# Fitting a minibinder to the edge of a lipoyl-binding domain

The surface in question is the edge of a β-sheet, with an acidic turn at one end and a loop of oily and acidic residues alongside. It belongs to a lipoyl-binding domain-containing protein from Planctomycetia, and a 71-residue minibinder covers it. Every structure and binding outcome here comes from a prediction model, not from measurement.

The target sequence: MTSSAFYEVRIPDFEIPAARLFLTAWLSSSGTHVESDDPLCEICAGDIVIEIMAKRNGVFYHAAVDVDDELVTGTLIGKIELESQFKR

The starting binder: NESEEERKRKEKLRKLWEELIELIKIWRKLRRQGKLTPEIRQQYKKEFEEILEEIKENIIDPGVRVRIKGR

Folding the sequences together gives this model.
């Protein structure tokens, strides 16, 4: 039996001292197909800009996070729905 | 259950971020004072690129790209 699996896209711990992180842009729309290394979103820590890249192929769905929201380590920013592992 | 190697990497990463943040503060001051000559801009560009590459090598999650605003 096969079912869809999701890869959770979460803010990693960047180890930036005393930084506050904010979502500044979505770079991939919710419900679209993405490939590994496609940019998903842009976040900032002051003058430091960080792009989060896809680590899997699949359909990307946004979490309930809007542009200008503050983010913390572990914040879910989205999920990638992975394709089935089995074919017939 | 963090390994000694992981702790050293995190310490190095924190120091690299501190160095970058300090470099940005100095660069902003020079820019505000109108003291960014072409030679100084190129030197800072090289410094930023070197530090950012070291940060990339030490980030625990390699699925990110990092840059500086308004270079």

Binder residues 63 to 69 run along the target's strand, making backbone hydrogen bonds with its M53, E51, V49 and D47. The binder's first helix lies against the target's F14 to P17 loop and reaches across to its D47 and I48. A script picks the swaps, and each mutant is compared with the parent sequence, the best design up to that point.

## 1. What does R67->H/I68->V do?

On the binder's strand, R67 forms a salt bridge with target E42 and rests against V49, while binder I68 grazes target D47 and I48. Computed binding stays about the same, and the parent sequence is kept. H67 loses the bridge but holds the backbone hydrogen bond to target V49, suggesting that the charge pair is dispensable here.

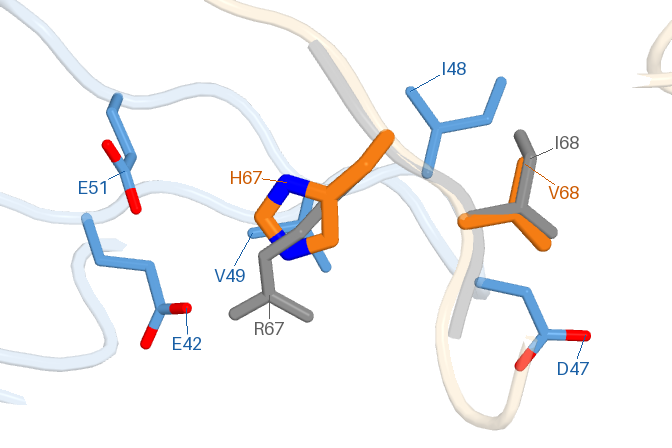
R67->H/I68->V beside target E42, D47, I48, V49 and E51, with old side chains gray, new ones orange and target residues blue. Each close-up shows one of several predicted models, with close polar atoms joined by dashes; the discussion ignores those that don't recur across predictions.

## 2. How does I24->Y/R67->L fare?

The binder's helical I24 touches target D47, and its R67 pairs with target E42. This mutant is predicted to bind far more weakly. Y24 still meets target D47 and L67 leans on target E51, but binder L20 and K69 both lose contacts around the acidic turn. The bulky tyrosine may crowd that region, though the leucine could share the blame.

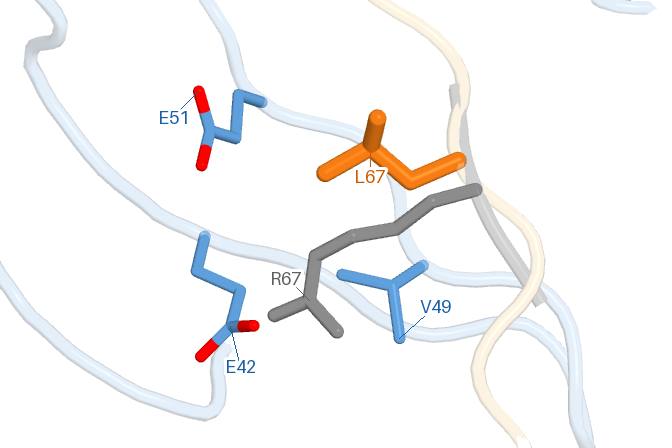
R67->L with target E42, V49 and E51.

## 3. What happens with P62->D/K69->R?

Binder P62 sits in a loop with no lasting target contact. Beyond the strand, binder K69 hydrogen bonds to the backbone of target G46 and D47 and lies against V49. The swaps are expected to enhance affinity, and this mutant becomes the parent sequence.

R69 keeps the lysine's contacts, and D62 only brushes target K55. Both charges suit their surroundings, but the contacts do not clearly explain the gain.

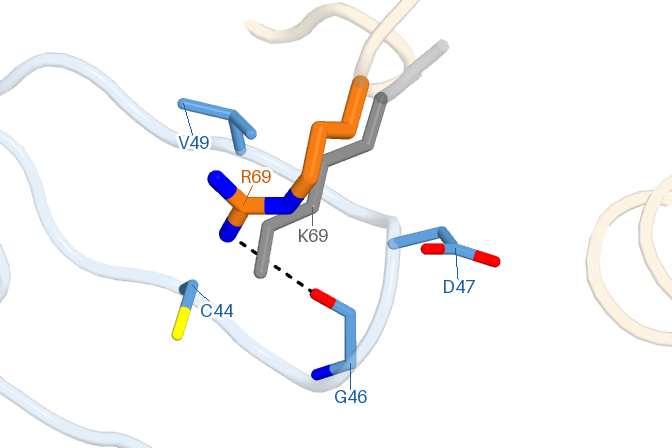
K69->R with target C44, G46, D47 and V49.

## 4. What is the effect of W17->M/R67->H?

From the binder's helix, W17 hydrogen bonds to the backbone of target F14 and covers I16, P17 and I48. Binder R67 now bridges to both target E42 and E51. Computed binding goes down.

M17 touches target E15 and I16 without the hydrogen bond, H67 makes neither bridge, and binder V64 and V66 slip off target I50. Loosening helix and strand together may be the problem.

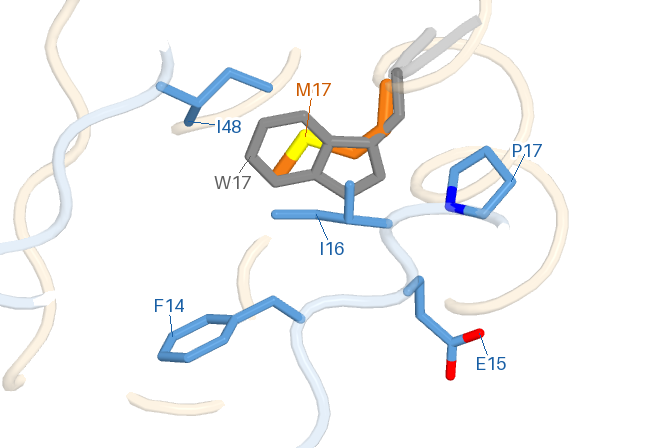
W17->M with target F14, E15, I16, P17 and I48.

## 5. Where does I21->F/D62->W lead?

Binder I21, on the helix, only skims target I16 and I48, as binder D62 does target K55. The mutant is inferior by the score. F21 settles against both isoleucines, but W62 finds little to hold, and binder D61 loses its salt bridge to target K55. The added packing apparently fails to offset the cost of accommodating these large rings.

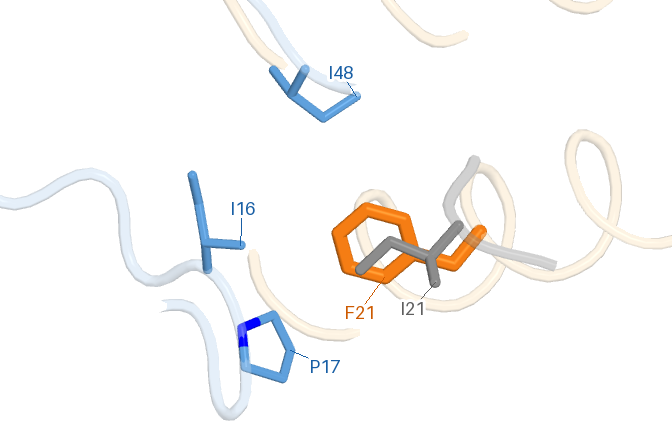
I21->F with target I16, P17 and I48.

## 6. What comes of L13->E/W17->F/R67->A?

The binder's L13 touches target E15, its W17 spans the target's loop and I48, and its R67 pairs with two target glutamates. Predicted affinity is essentially unchanged, so the parent sequence stays.

E13 hydrogen bonds to the backbone of target E15, F17 still covers target I16 and I48, and A67 retains its backbone bond. A smaller aromatic ring and the loss of the arginine seem tolerable, though gains and losses may be cancelling.

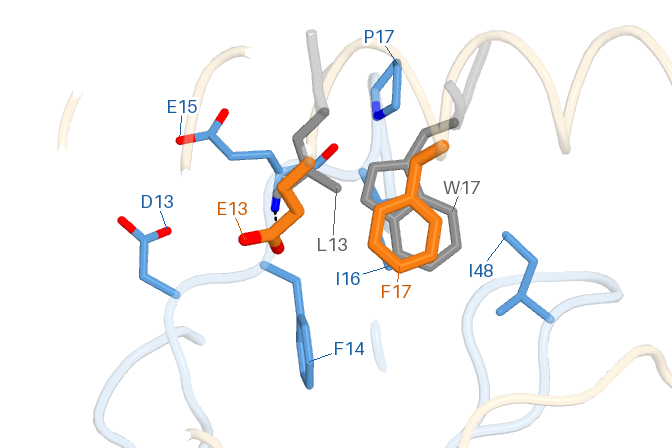
L13->E/W17->F with the target's D13 to P17 loop and I48.

## 7. How does R65->N/R69->E compare?

Binder R65 pairs with the backbone of target E51 and lies over M53, while binder R69 grips the acidic turn. These swaps are expected to reduce affinity. The backbone pairing survives, but N65 leaves target M53, and E69 lets go of target G46 and V49. Lost packing probably contributes, as may a negative charge placed beside target D47.

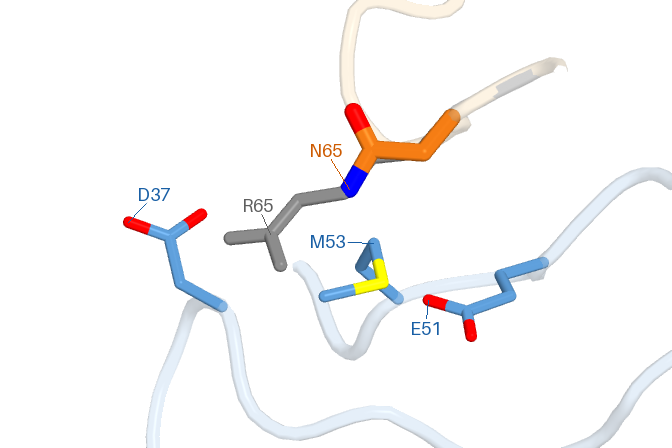
R65->N with target D37, E51 and M53.

## 8. What does R14->L/D62->S change?

In this parent sequence, the binder's helical R14 has only light contact with target E15 and P17, as does its D62 with target K55. The mutant is predicted to bind more weakly.

Binder L14 and I21 both gain contact with target P17, and S62 remains marginal, so the contacts offer no clear explanation. Each swap does remove a charge near an opposite one on the target.

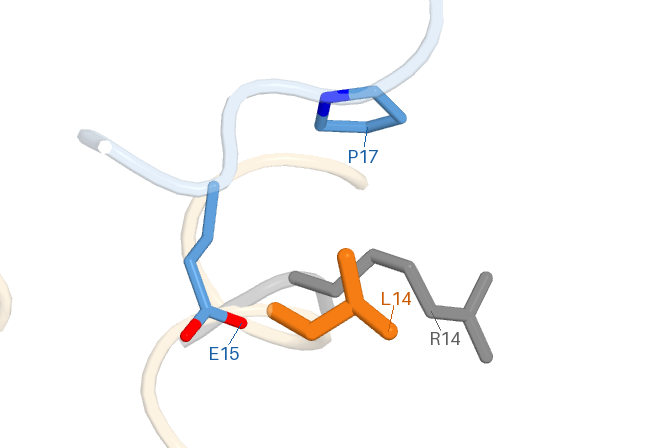
R14->L with target E15 and P17.

## 9. What follows from L13->N/R14->H/L20->Q?

Along the binder's helix, L13 rests on target E15, R14 hovers nearby, and L20 meets target I48. Computed binding goes down sharply. N13 hydrogen bonds to target E15 and H14 touches it, but Q20 has no stable partner, and binder D61 leaves target P12. Trading two leucines for polar residues may spoil the helix's oily face, although no single swap is isolated.

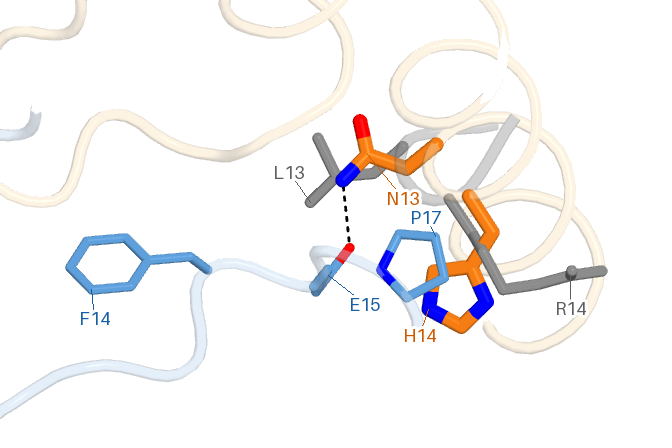
L13->N/R14->H with target F14, E15 and P17.

## 10. How does L13->F/W17->H turn out?

A helical turn apart, binder L13 and W17 face the target's loop, the first at E15 and the second at F14, I16 and P17. The mutant is far inferior by the score. The model cannot place the binder reliably, so there are no new contacts to read. Histidine may be too polar for this patch, or phenylalanine too bulky next to it.

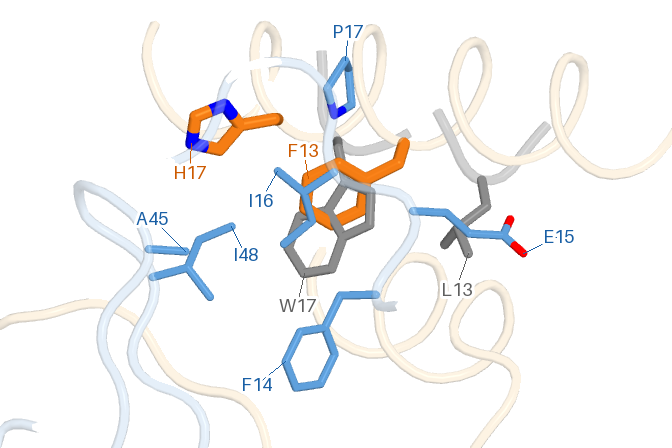
L13->F/W17->H with the target's F14 to P17 loop, A45 and I48.

## 11. What about R65->H/R67->L/R69->L?

These binder arginines make backbone hydrogen bonds with target E51, V49 and D47, respectively. Replacing them is expected to reduce affinity greatly. H65, L67 and L69 still touch target M53, E51 and V49, but those backbone bonds all disappear. The strand pairing seems to come undone, perhaps in part because so much positive charge is removed beside an acidic surface.

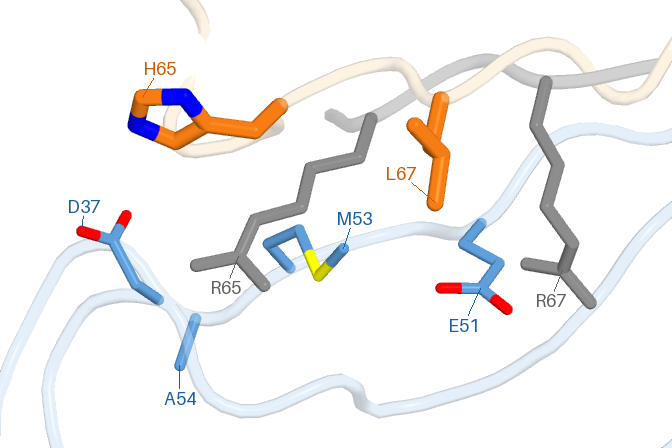
R65->H/R67->L with target D37, E51, M53 and A54, the old binder overlaid on the new pose.

## 12. What does W17->L/D61->M bring?

Binder W17 covers target I16, P17 and I48. In the loop before the strand, binder D61 touches target P12 and pairs with K55. The mutant is predicted to bind much more weakly, and its position on the target is uncertain. Disturbing two separate footholds at once is a plausible cause, but their effects cannot be separated.

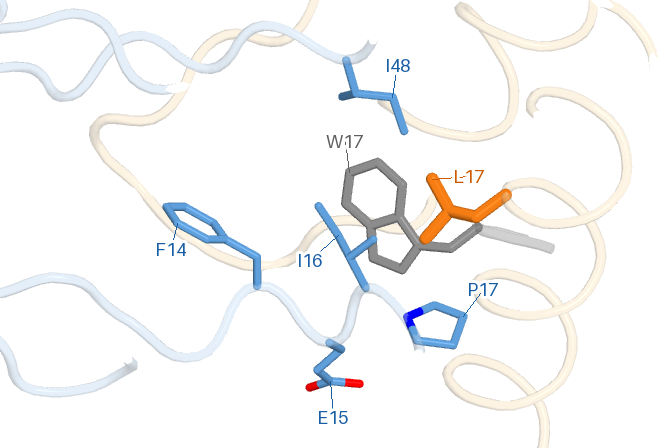
W17->L with target F14, E15, I16, P17 and I48.

## 13. How does K10->R/R71->Q fare?

Binder K10 lies against target E15 early in the helix, while the binder's last residue, R71, has no regular partner. Computed binding goes up, and both swaps enter the parent sequence. R10 touches the same glutamate and Q71 stays free, leaving the gain unexplained by contacts. Arginine's broad charged tip may suit its acidic neighbor.

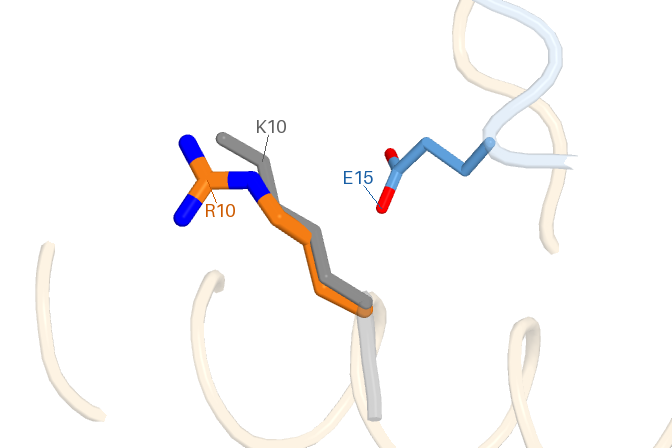
K10->R with target E15.

## 14. What happens with E18->S/I24->N?

On the binder's helix, E18 touches target P17 and I24 touches target D47. The mutant is about level by the score and is not carried forward.

S18 hardly reaches the proline, while N24 hydrogen bonds to the aspartate. Target I48 loses binder L20 but gains binder I21 and I68, so the changes may balance out.

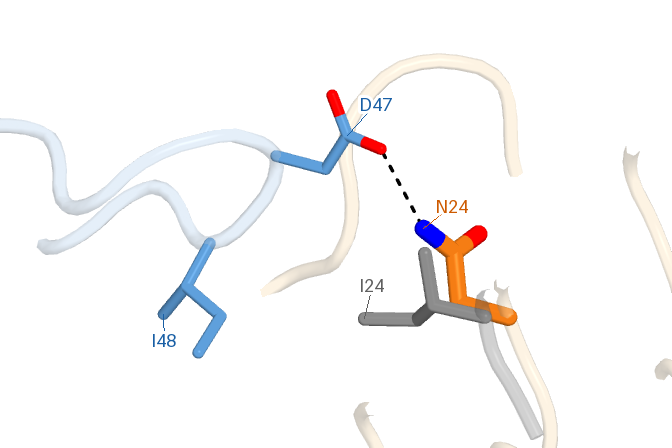
I24->N with target D47 and I48.

## 15. What is the effect of R10->H/G63->V/R65->W?

Binder R10 meets target E15, and binder G63 pairs with the backbone of target M53. Binder R65 covers that methionine and, in this parent sequence, bridges to target D37. Predicted binding is weaker.

H10 hydrogen bonds to target E15 and V63 touches target M53, but W65 shifts onto target E51 and has no salt bridge. Losing the arginine's reach and charge may outweigh the additions.

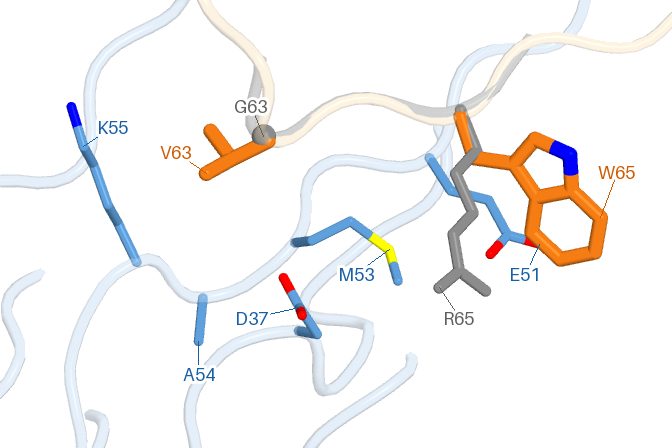
G63->V/R65->W with target D37, E51, M53, A54 and K55.

## 16. Where does W17->M/D62->L/G63->S lead?

The binder's W17 bonds to and covers the target's loop, its D62 grazes target K55, and its G63 offers only a backbone bond to target M53. This mutant is predicted to bind more tightly and becomes the parent sequence.

L62 nestles against target P12 and I52, while S63 keeps the backbone bond and adds contact with target M53 and K55. M17 lies along target F14, E15 and I16, and binder L13 and I59 also reach that phenylalanine, although binder D61 loses its salt bridge.

Since W17->M also appears in the lower-ranked mutant 4, the new packing at binder positions 62 and 63 is a likely source of the gain, but it is never tested alone.

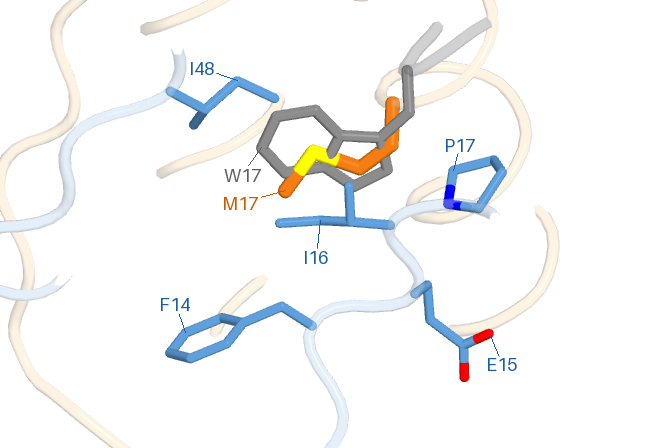
W17->M with target F14, E15, I16, P17 and I48.

## 17. What does N1->S/K25->N do?

Neither the binder's terminal N1 nor its helical K25 makes lasting contact with the target. Computed binding holds about steady, and the parent sequence is retained. S1 and N25 also stay out of the interface, which probably explains the result.

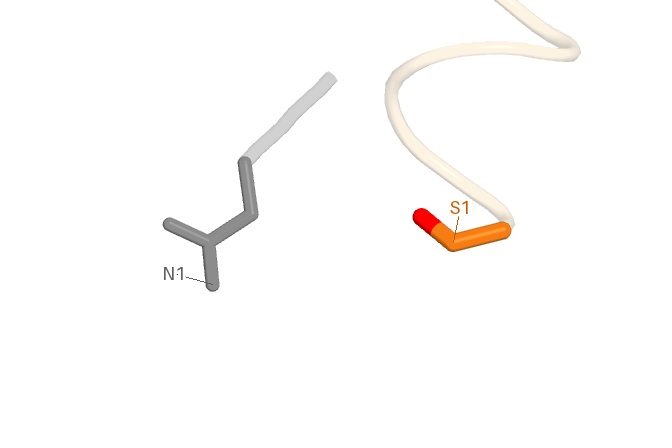
N1->S, with the old binder overlaid on the new pose and no target residue near enough to draw.

## What this target wants from a binder

The best design overall is mutant 16, which carries K10->R/W17->M/P62->L/G63->S/K69->R/R71->Q relative to the start. It is far superior to the start by the score, and its interface is modelled with confidence.

Its sequence: NESEEERKRREKLRKLMEELIELIKIWRKLRRQGKLTPEIRQQYKKEFEEILEEIKENIIDLSVRVRIRGQ

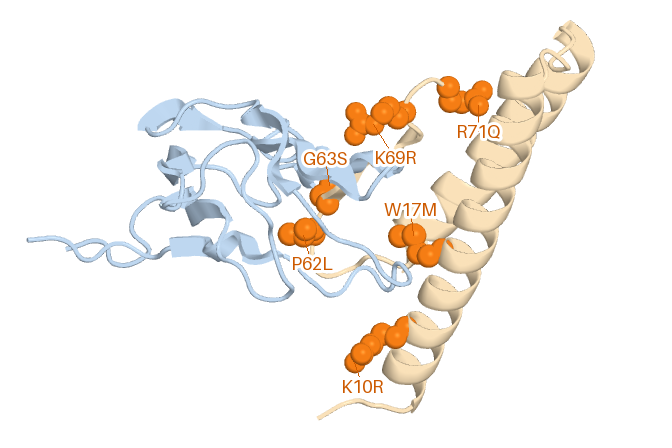
The final complex, with the target pale blue, the binder pale orange and side chains that differ from the start as orange spheres.

The predictions favor a binder whose residues 63 to 69 pair with the target's backbone from M53 to D47, with valines at binder positions 64 and 66 over target I50. Long, positive side chains suit binder positions 65 and 69: every mutant that removes arginine there ranks lower. Binder position 67 is more forgiving, with histidine and alanine each appearing in a mutant that holds level.

Just before the binder's strand, the favored combination is leucine at 62, against target P12 and I52, with a small serine at 63. On its helix, the predictions favor a largely hydrophobic face toward target F14, I16, P17 and I48. Tryptophan, phenylalanine or methionine can serve at binder position 17, depending on the accompanying swaps. Around that face, binder R10 and R14 pair with target E15, and binder R28 with target D47.

The predictions disfavor stripping the binder's strand region of its arginines, placing an acid at its position 69, making its positions 13 and 20 polar together, and adding large rings at its positions 21 or 24. Every mutant combines several swaps, so these single-position preferences remain inferences.